Target, a putative translation initiation inhibitor of the yjgF family from Pseudomonadota: MYLAGQIAEDTDQDITGQTREVLGHIDCLLKEANSNKAHLLSVQIYISDMIHFPGMNAVWDSWVAEDNTPPRATVEAKLANPACLVEIVVIAAQRS

Starting minibinder: EVRVYSWSLSKVEQVYMAVEALAEKVRGDEELHRLFEDLAEEIEDADRDEVKRRLREILEEHSDKLSDKIKNVLRSMLRYLAN

The predicted pose of the binder on its target:
């Protein structure tokens, strides 16, 4: 199952807030699709600037499932909205 | 076929790289540019506790010269190193 890239709606937040919101969106969408973060297959993270790399990882490390650390790539990219600091795209397995 | 991309960098190495990027981002402000270039040089081989101390000192001593956005970036680095 492929989710559309997730971004924060409240872009006035710093990297900590935006990453938390994005991961919350992913939790919600996975649940609706009869899945969860323990079934993540692939994660692509885009950050708007390398200055945000430690802050994004602080939130990610506290969120990721202990028994499933999915393959992940993080790249710096210019995001469509300049106030958007992070975008996360996930692929997950579904339960029938 | 799944291709795995991950950065095998310690927390201190990630903070070092972020400080280098911050120095370049503020290159138009000579005082801030030097501040963060000097910080990057100081922390390149420093342990986690030294890096945390230096980040706190920057936030305390240069508060009046740092924008709220820069302060929040530095605070996020401290949060990462605290875990």

The site centred on a helical stretch of the target bearing M50, I51, F53, P54, N57 and A58. Around it lay the acidic D14, D49 and D61 and a strand running from R72 to E76. The binder faced it with helices 1 and 4 and its N-terminal loop. All structures and binding outcomes here were computed, not measured.

The first round made R79V in binder helix 4, where the arginine hydrogen-bonded to target T16. Predicted binding was about the same, and the change was not kept. Valine only grazed target A58, but the pose shifted, bringing binder V2 against target V75, and binder Y5 and M17 against target M50. These contacts may have offset the lost bond.

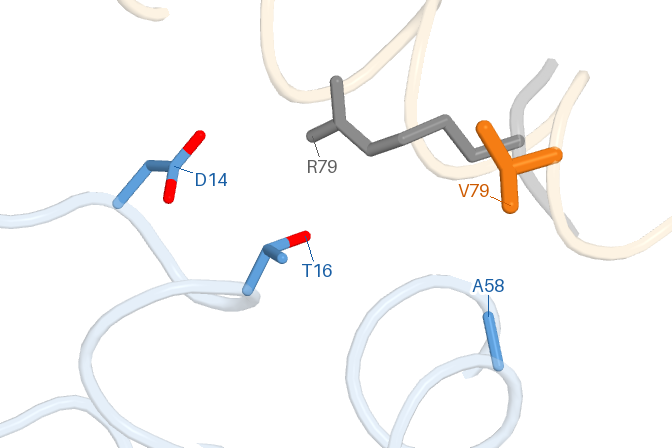
R79V near target D14, T16 and A58, with the old side chain gray, the new one orange and target residues blue. Here and below, any dashes link polar atoms that lie close in one sampled model; the text follows the consensus of the predictions, so the two can differ.

Round two combined Q14N, A21S, V73S and M77S. Binder Q14 lay on target F53 and hydrogen-bonded to N57, while the other three rested on target M50, I51 and P54, respectively. Computed binding fell sharply, and no reliable pose emerged. Small polar side chains probably covered this greasy surface poorly, though no single change could be blamed.

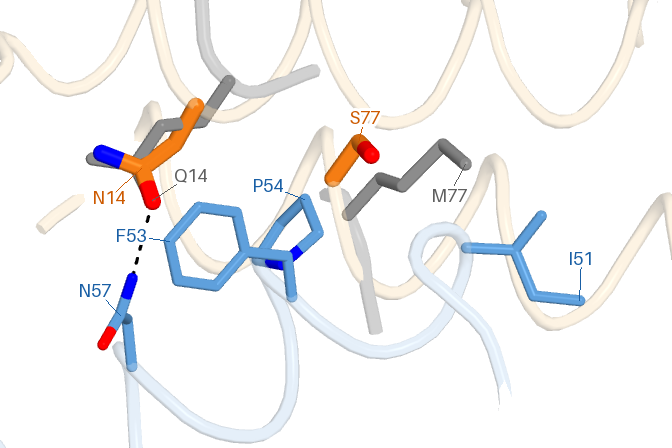
Q14N and M77S with target I51, F53, P54 and N57.

Next came E1Q and Y5L, at binder loop positions with no consistent hold on the target. The pair was predicted to be advantageous and was carried forward. Q1 merely brushed target E76, A77 and K78, and L5 found no steady partner, so the contacts did not explain the gain. Removing a negative charge near target E76 may have helped.

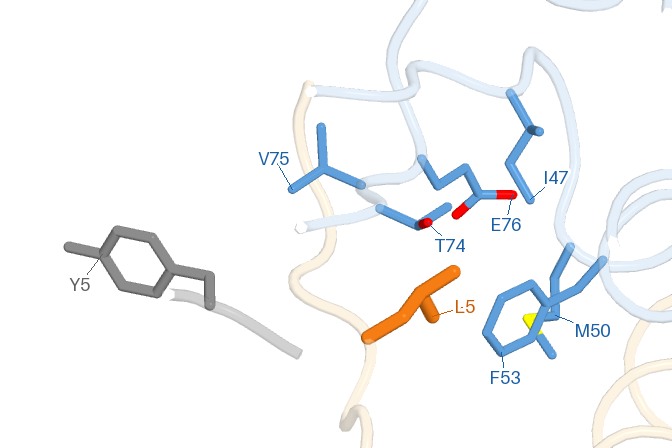
Y5L, with the old binder laid onto the new pose, beside target I47, M50, F53 and T74 to E76.

Round four tried L9V, A21Q, K25W and Y80H. Binder L9 grazed target F53, A21 sat on M50, K25 paired with D49 and leaned on I51, and Y80 covered P54, N57 and A58. The set was predicted to be severely damaging, and the binder could not be placed with confidence. Losing a salt bridge while shrinking an aromatic contact was a plausible cause.

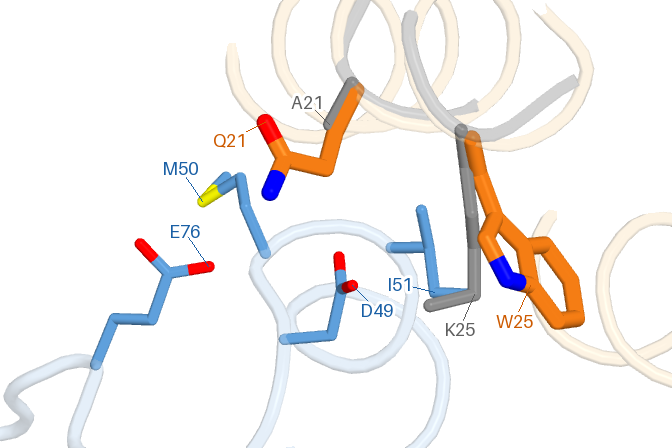
A21Q and K25W, laid onto the earlier design's pose, with target D49, M50, I51 and E76.

L5R, W7V, K11R and V73M followed. Neither loop residue had a steady contact at this stage, binder K11 just reached target D61, and V73 lay against I51. Predicted binding was much weaker. R11 formed a salt bridge with target D61, and M73 and A21 both met I51, but binder N72 left target D14. The contacts hardly accounted for so large a drop, and a new salt bridge was evidently no guarantee of improvement.

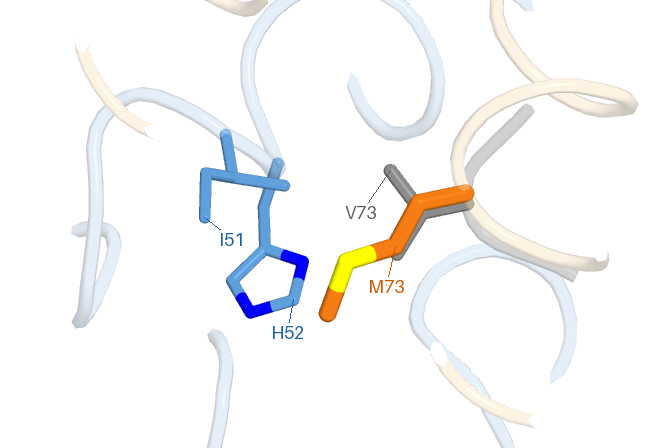
V73M beside target I51 and H52.

Round six made N72H, in helix 4, where the asparagine rested against target D14. The variant was inferior by the score. Histidine kept that contact, so the cause was unclear, although a compact amide may fit beside the carboxylate better than a ring does.

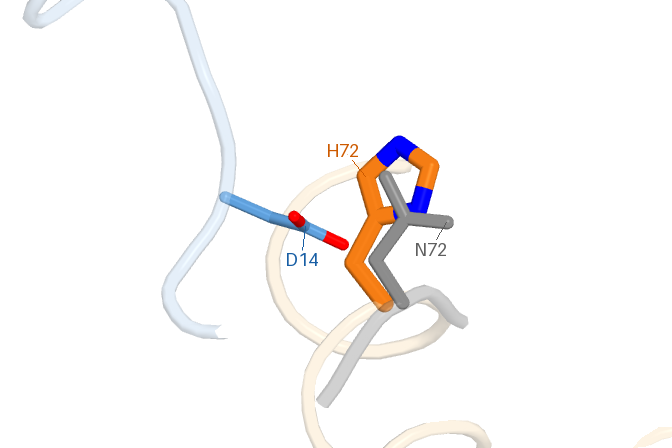
N72H beside target D14.

A21K and Y80W then enlarged the binder residue on target M50 and the one spanning P54, N57 and A58. Computed binding went down. K21 exchanged M50 for contacts with target D49 and I51 and salt bridges to D49 and E76, while W80 extended to D61. The added contacts may not have repaid uncovering M50, since exposed salt bridges compete with water.

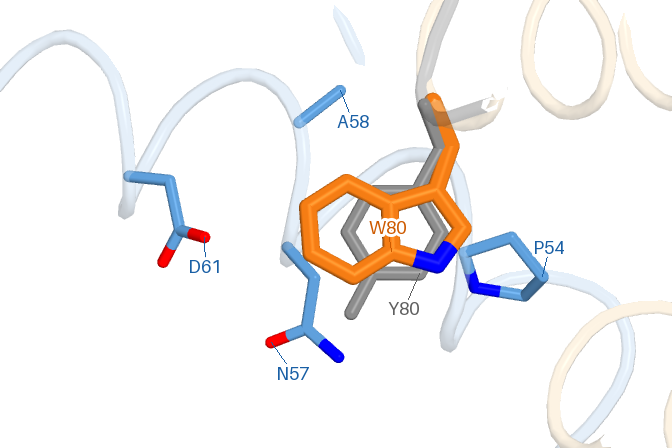
Y80W with target P54, N57, A58 and D61.

In round eight, M77W replaced the helix 4 methionine lying on target P54. Predicted binding was stronger, and this became the best design so far. Tryptophan kept P54, spread onto target I51 and hydrogen-bonded to its backbone. The indole probably suited the spot because it offers both a broad nonpolar face and an NH donor.

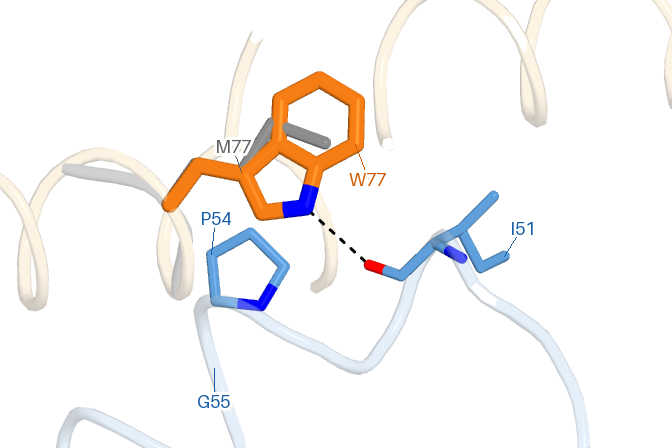
M77W with target I51, P54 and G55.

Q14K and K25Q came next, both in helix 1. The glutamine had contacted target F53 and N57, and the lysine D49 and I51. Together they were predicted to be very harmful. K14 stayed on F53 but lost the N57 hydrogen bond and put a positive charge near target R72. Q25 reduced the D49 salt bridge to a hydrogen bond and left I51. Either could have hurt, and a new salt bridge from binder R79 to target D14 did not compensate.

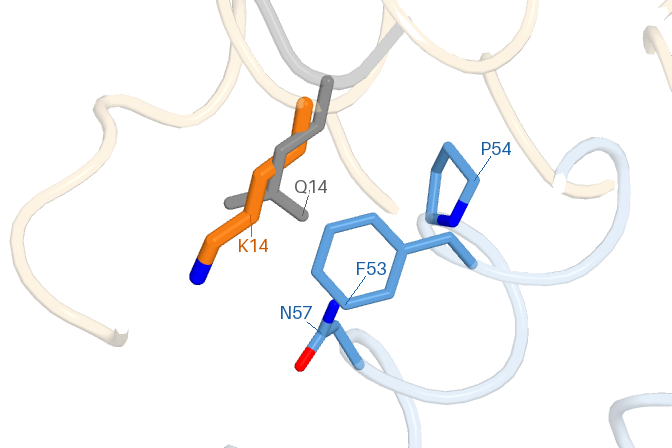
Q14K with target F53, P54 and N57.

Round ten reversed a charge with E20R, at a helix 1 position lacking any steady target contact. It was predicted to be harmless but was not adopted. Arginine found no partner either, which probably explained the indifference.

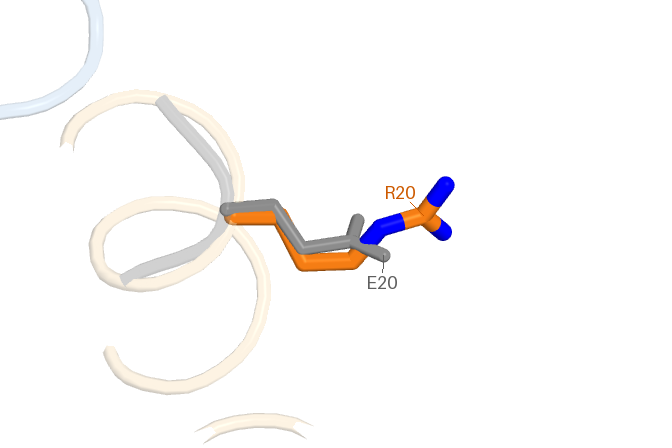
E20R, with no target residue close enough to draw.

Round eleven paired Q14Y, at the binder's contact with target F53 and N57, with L22R, at a contact with I51. Computed binding dropped steeply, leaving no trustworthy pose. Tyrosine may have been too bulky to reproduce the amide's hydrogen bond, and arginine brought charge to a hydrophobic contact.

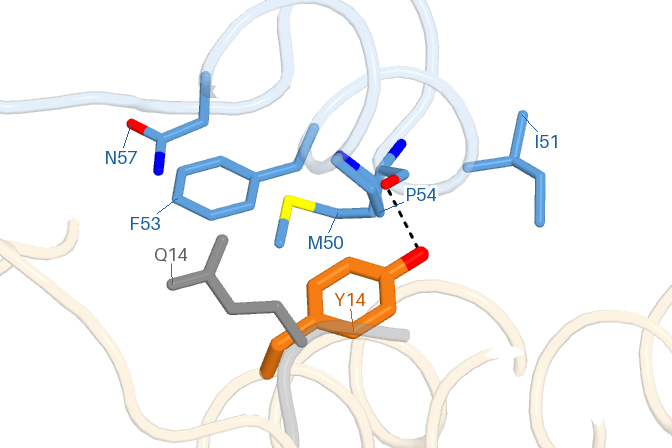
Q14Y with target M50, I51, F53, P54 and N57.

S6P and S76I altered two lightly engaged serines, one in the binder's loop skimming target F53, the other in helix 4 skimming I15, T16, P54, G55 and A58. They were predicted to be tolerated, and the best design so far stood. P6 had no steady contact, and I76 grazed target D14, I15, T16 and G55. As the pose shifted, binder N72 gained a hydrogen bond to target D14, but L22 left I51, and L5 left M50 and F53, where it had by then settled. Gains and losses apparently cancelled.

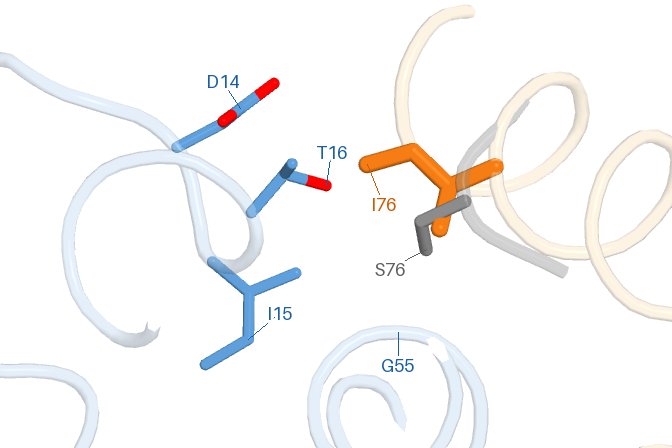
S76I with target D14, I15, T16 and G55.

Round thirteen made S8N, at a loop residue with no regular target partner. Computed binding was essentially unchanged, and serine stayed. Asparagine made no lasting contact either, as might be expected of a mild polar swap outside the interface.

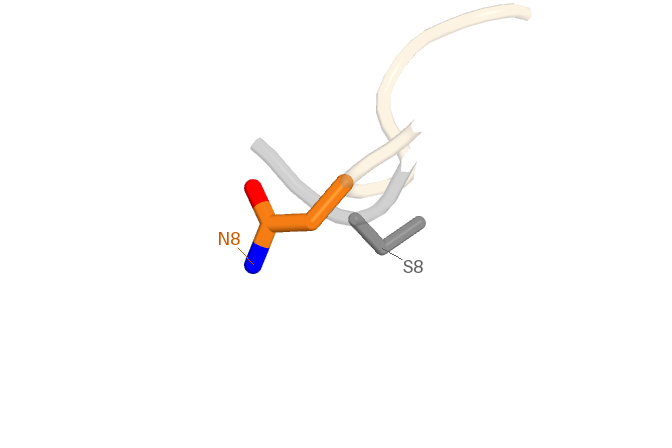
S8N, with no target residue near enough to show.

L22Y and V73I enlarged two binder residues flanking target I51. This design was inferior by the score. Both kept I51, and I73 also reached target H52, but binder L5 lost M50 and F53, and A21 lost M50. Extra bulk around I51 may have eased the binder off the neighbouring patch.

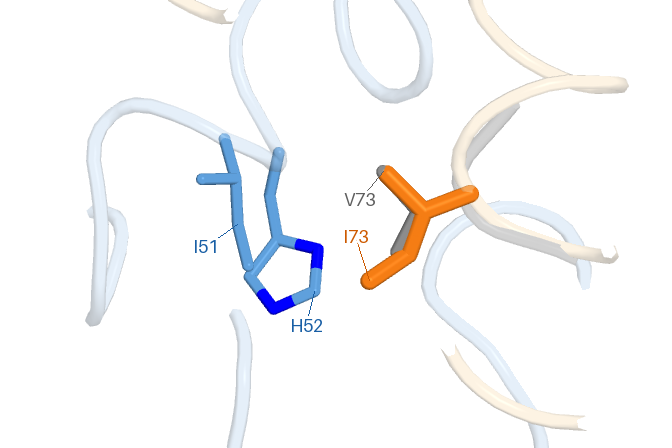
V73I with target I51 and H52.

Round fifteen tried V73F and W77V, where the valine touched target I51 and the tryptophan held I51 and P54. Predicted binding was far weaker, with no dependable pose. Valine could supply neither the indole's reach nor its hydrogen bond, and phenylalanine may have crowded I51.

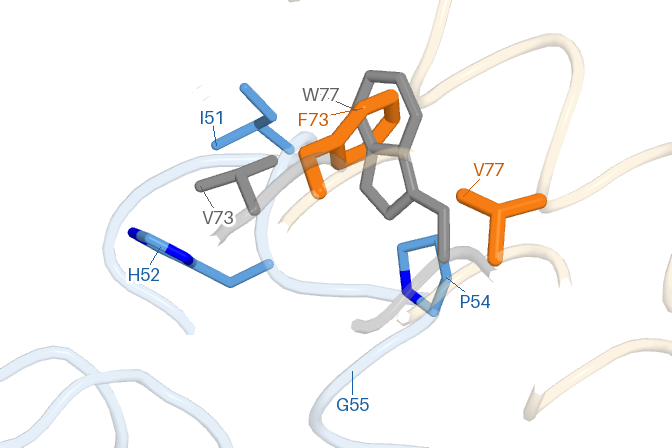
W77V and V73F with target I51, H52, P54 and G55.

A18R then replaced the helix 1 alanine tucked against target I51 and P54. This one change was predicted to be highly damaging, and no convincing placement was found. Most likely the helix approached too closely here to admit a long, charged side chain.

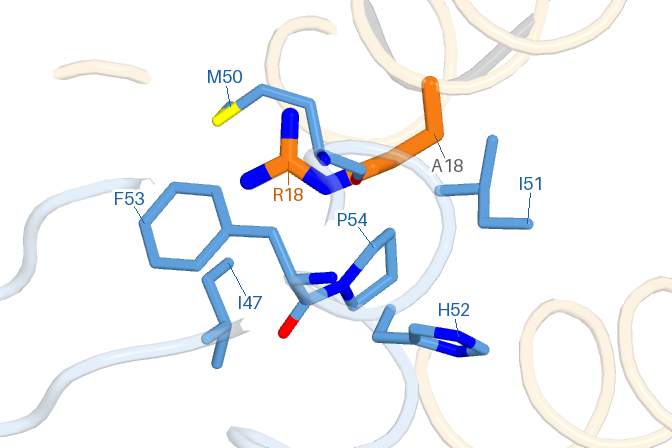
A18R, laid onto the earlier design's pose, with target I47 and M50 to P54.

Round seventeen combined Q1M, L5H, N72Q and V73A. Binder Q1 brushed target E76, L5 lay on M50 and F53, N72 met D14, and V73 met I51. Computed binding went down. Q72 retained its contact, but M1 and H5 had no steady partners and A73 scarcely reached I51. Thinner hydrophobic packing was a likely contributor.

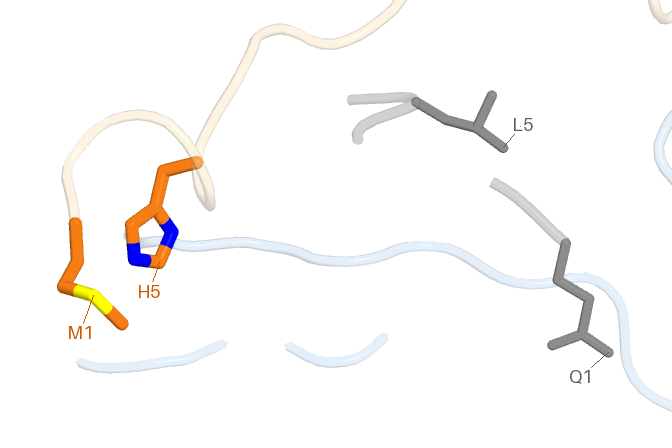
L5H and Q1M, with the old binder laid onto the new pose and no target residue close enough to draw.

Q1N, L5M, A21Q and K25R followed, at binder positions that respectively brushed target E76, covered M50 and F53, sat on M50, and held D49 and I51. The score rated the variant about equal, and it was not retained. N1 and M5 made no steady contacts, and positions 22 and 25 lost I51. However, Q21 covered both M50 and I51, and R25 formed salt bridges with D49 and E76, perhaps balancing the losses.

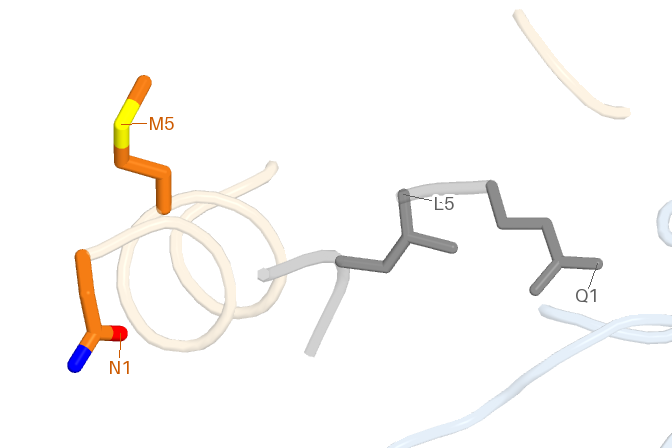
L5M and Q1N, with the old binder laid onto the new pose and no target residue within drawing range.

Round nineteen brought together S6P, W7D, L22Y and S76I. Binder S6 skimmed target F53, W7 had no steady partner, L22 lay on I51, and S76 lightly touched the surface around T16 and G55. The combination was predicted to be helpful and was kept. D7 formed a salt bridge with target R72 and Y22 stayed on I51, while P6 and I76 made only glancing contacts. Binder N72 and Y80 gained hydrogen bonds to target D14 and D61, and Q14 packed against N57, although A18 and K25 left I51 and R79 lost its bond to T16. The other three changes had appeared earlier without a gain, making D7 an attractive explanation, but it was never tested alone.

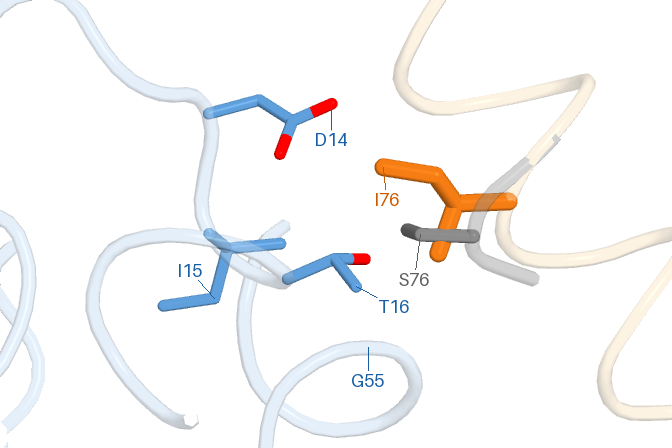
S76I in this combination, with target D14, I15, T16 and G55.

That design was the best overall, with much stronger predicted binding than the start and a confidently modelled interface. It carried E1Q, Y5L, S6P, W7D, L22Y, S76I and M77W.

Final sequence: QVRVLPDSLSKVEQVYMAVEAYAEKVRGDEELHRLFEDLAEEIEDADRDEVKRRLREILEEHSDKLSDKIKNVLRIWLRYLAN

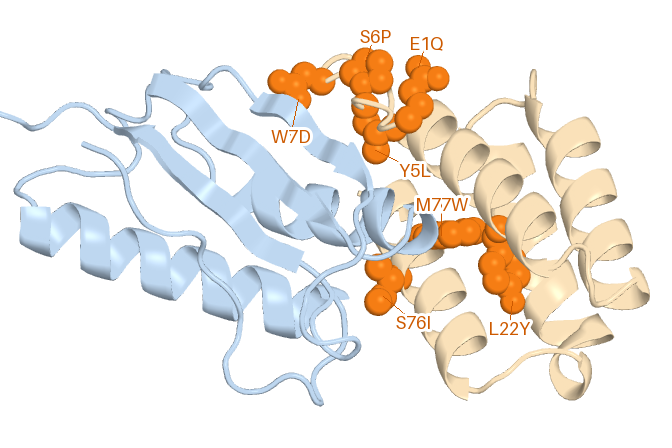
The final complex, with the target pale blue, the binder pale orange and side chains that differ from the start as orange spheres.

The predictions favor close nonpolar coverage of target M50, I51, F53 and P54. In the binder, that meant a small residue at 18, alanine at 21 (though glutamine was tolerated in one combination), valine at 73, leucine or tyrosine at 22, and above all tryptophan at 77, with its bond to the target's I51 backbone. Binder V15 and M17 filled out this patch, while V2, V4 and L5 lay along the target strand, L5 pairing backbone to backbone with T74.

Around that core they favor matched polar partners: binder Q14 for target N57, N72 for D14, Y80 for D61, an acid at 7 for R72, and lysine or arginine at 25 for D49 and E76. They disfavor arginine at 18, histidine at 72 and, on the evidence of combined changes, replacing Q14, stripping away hydrophobic contacts or adding salt bridges at the expense of core packing.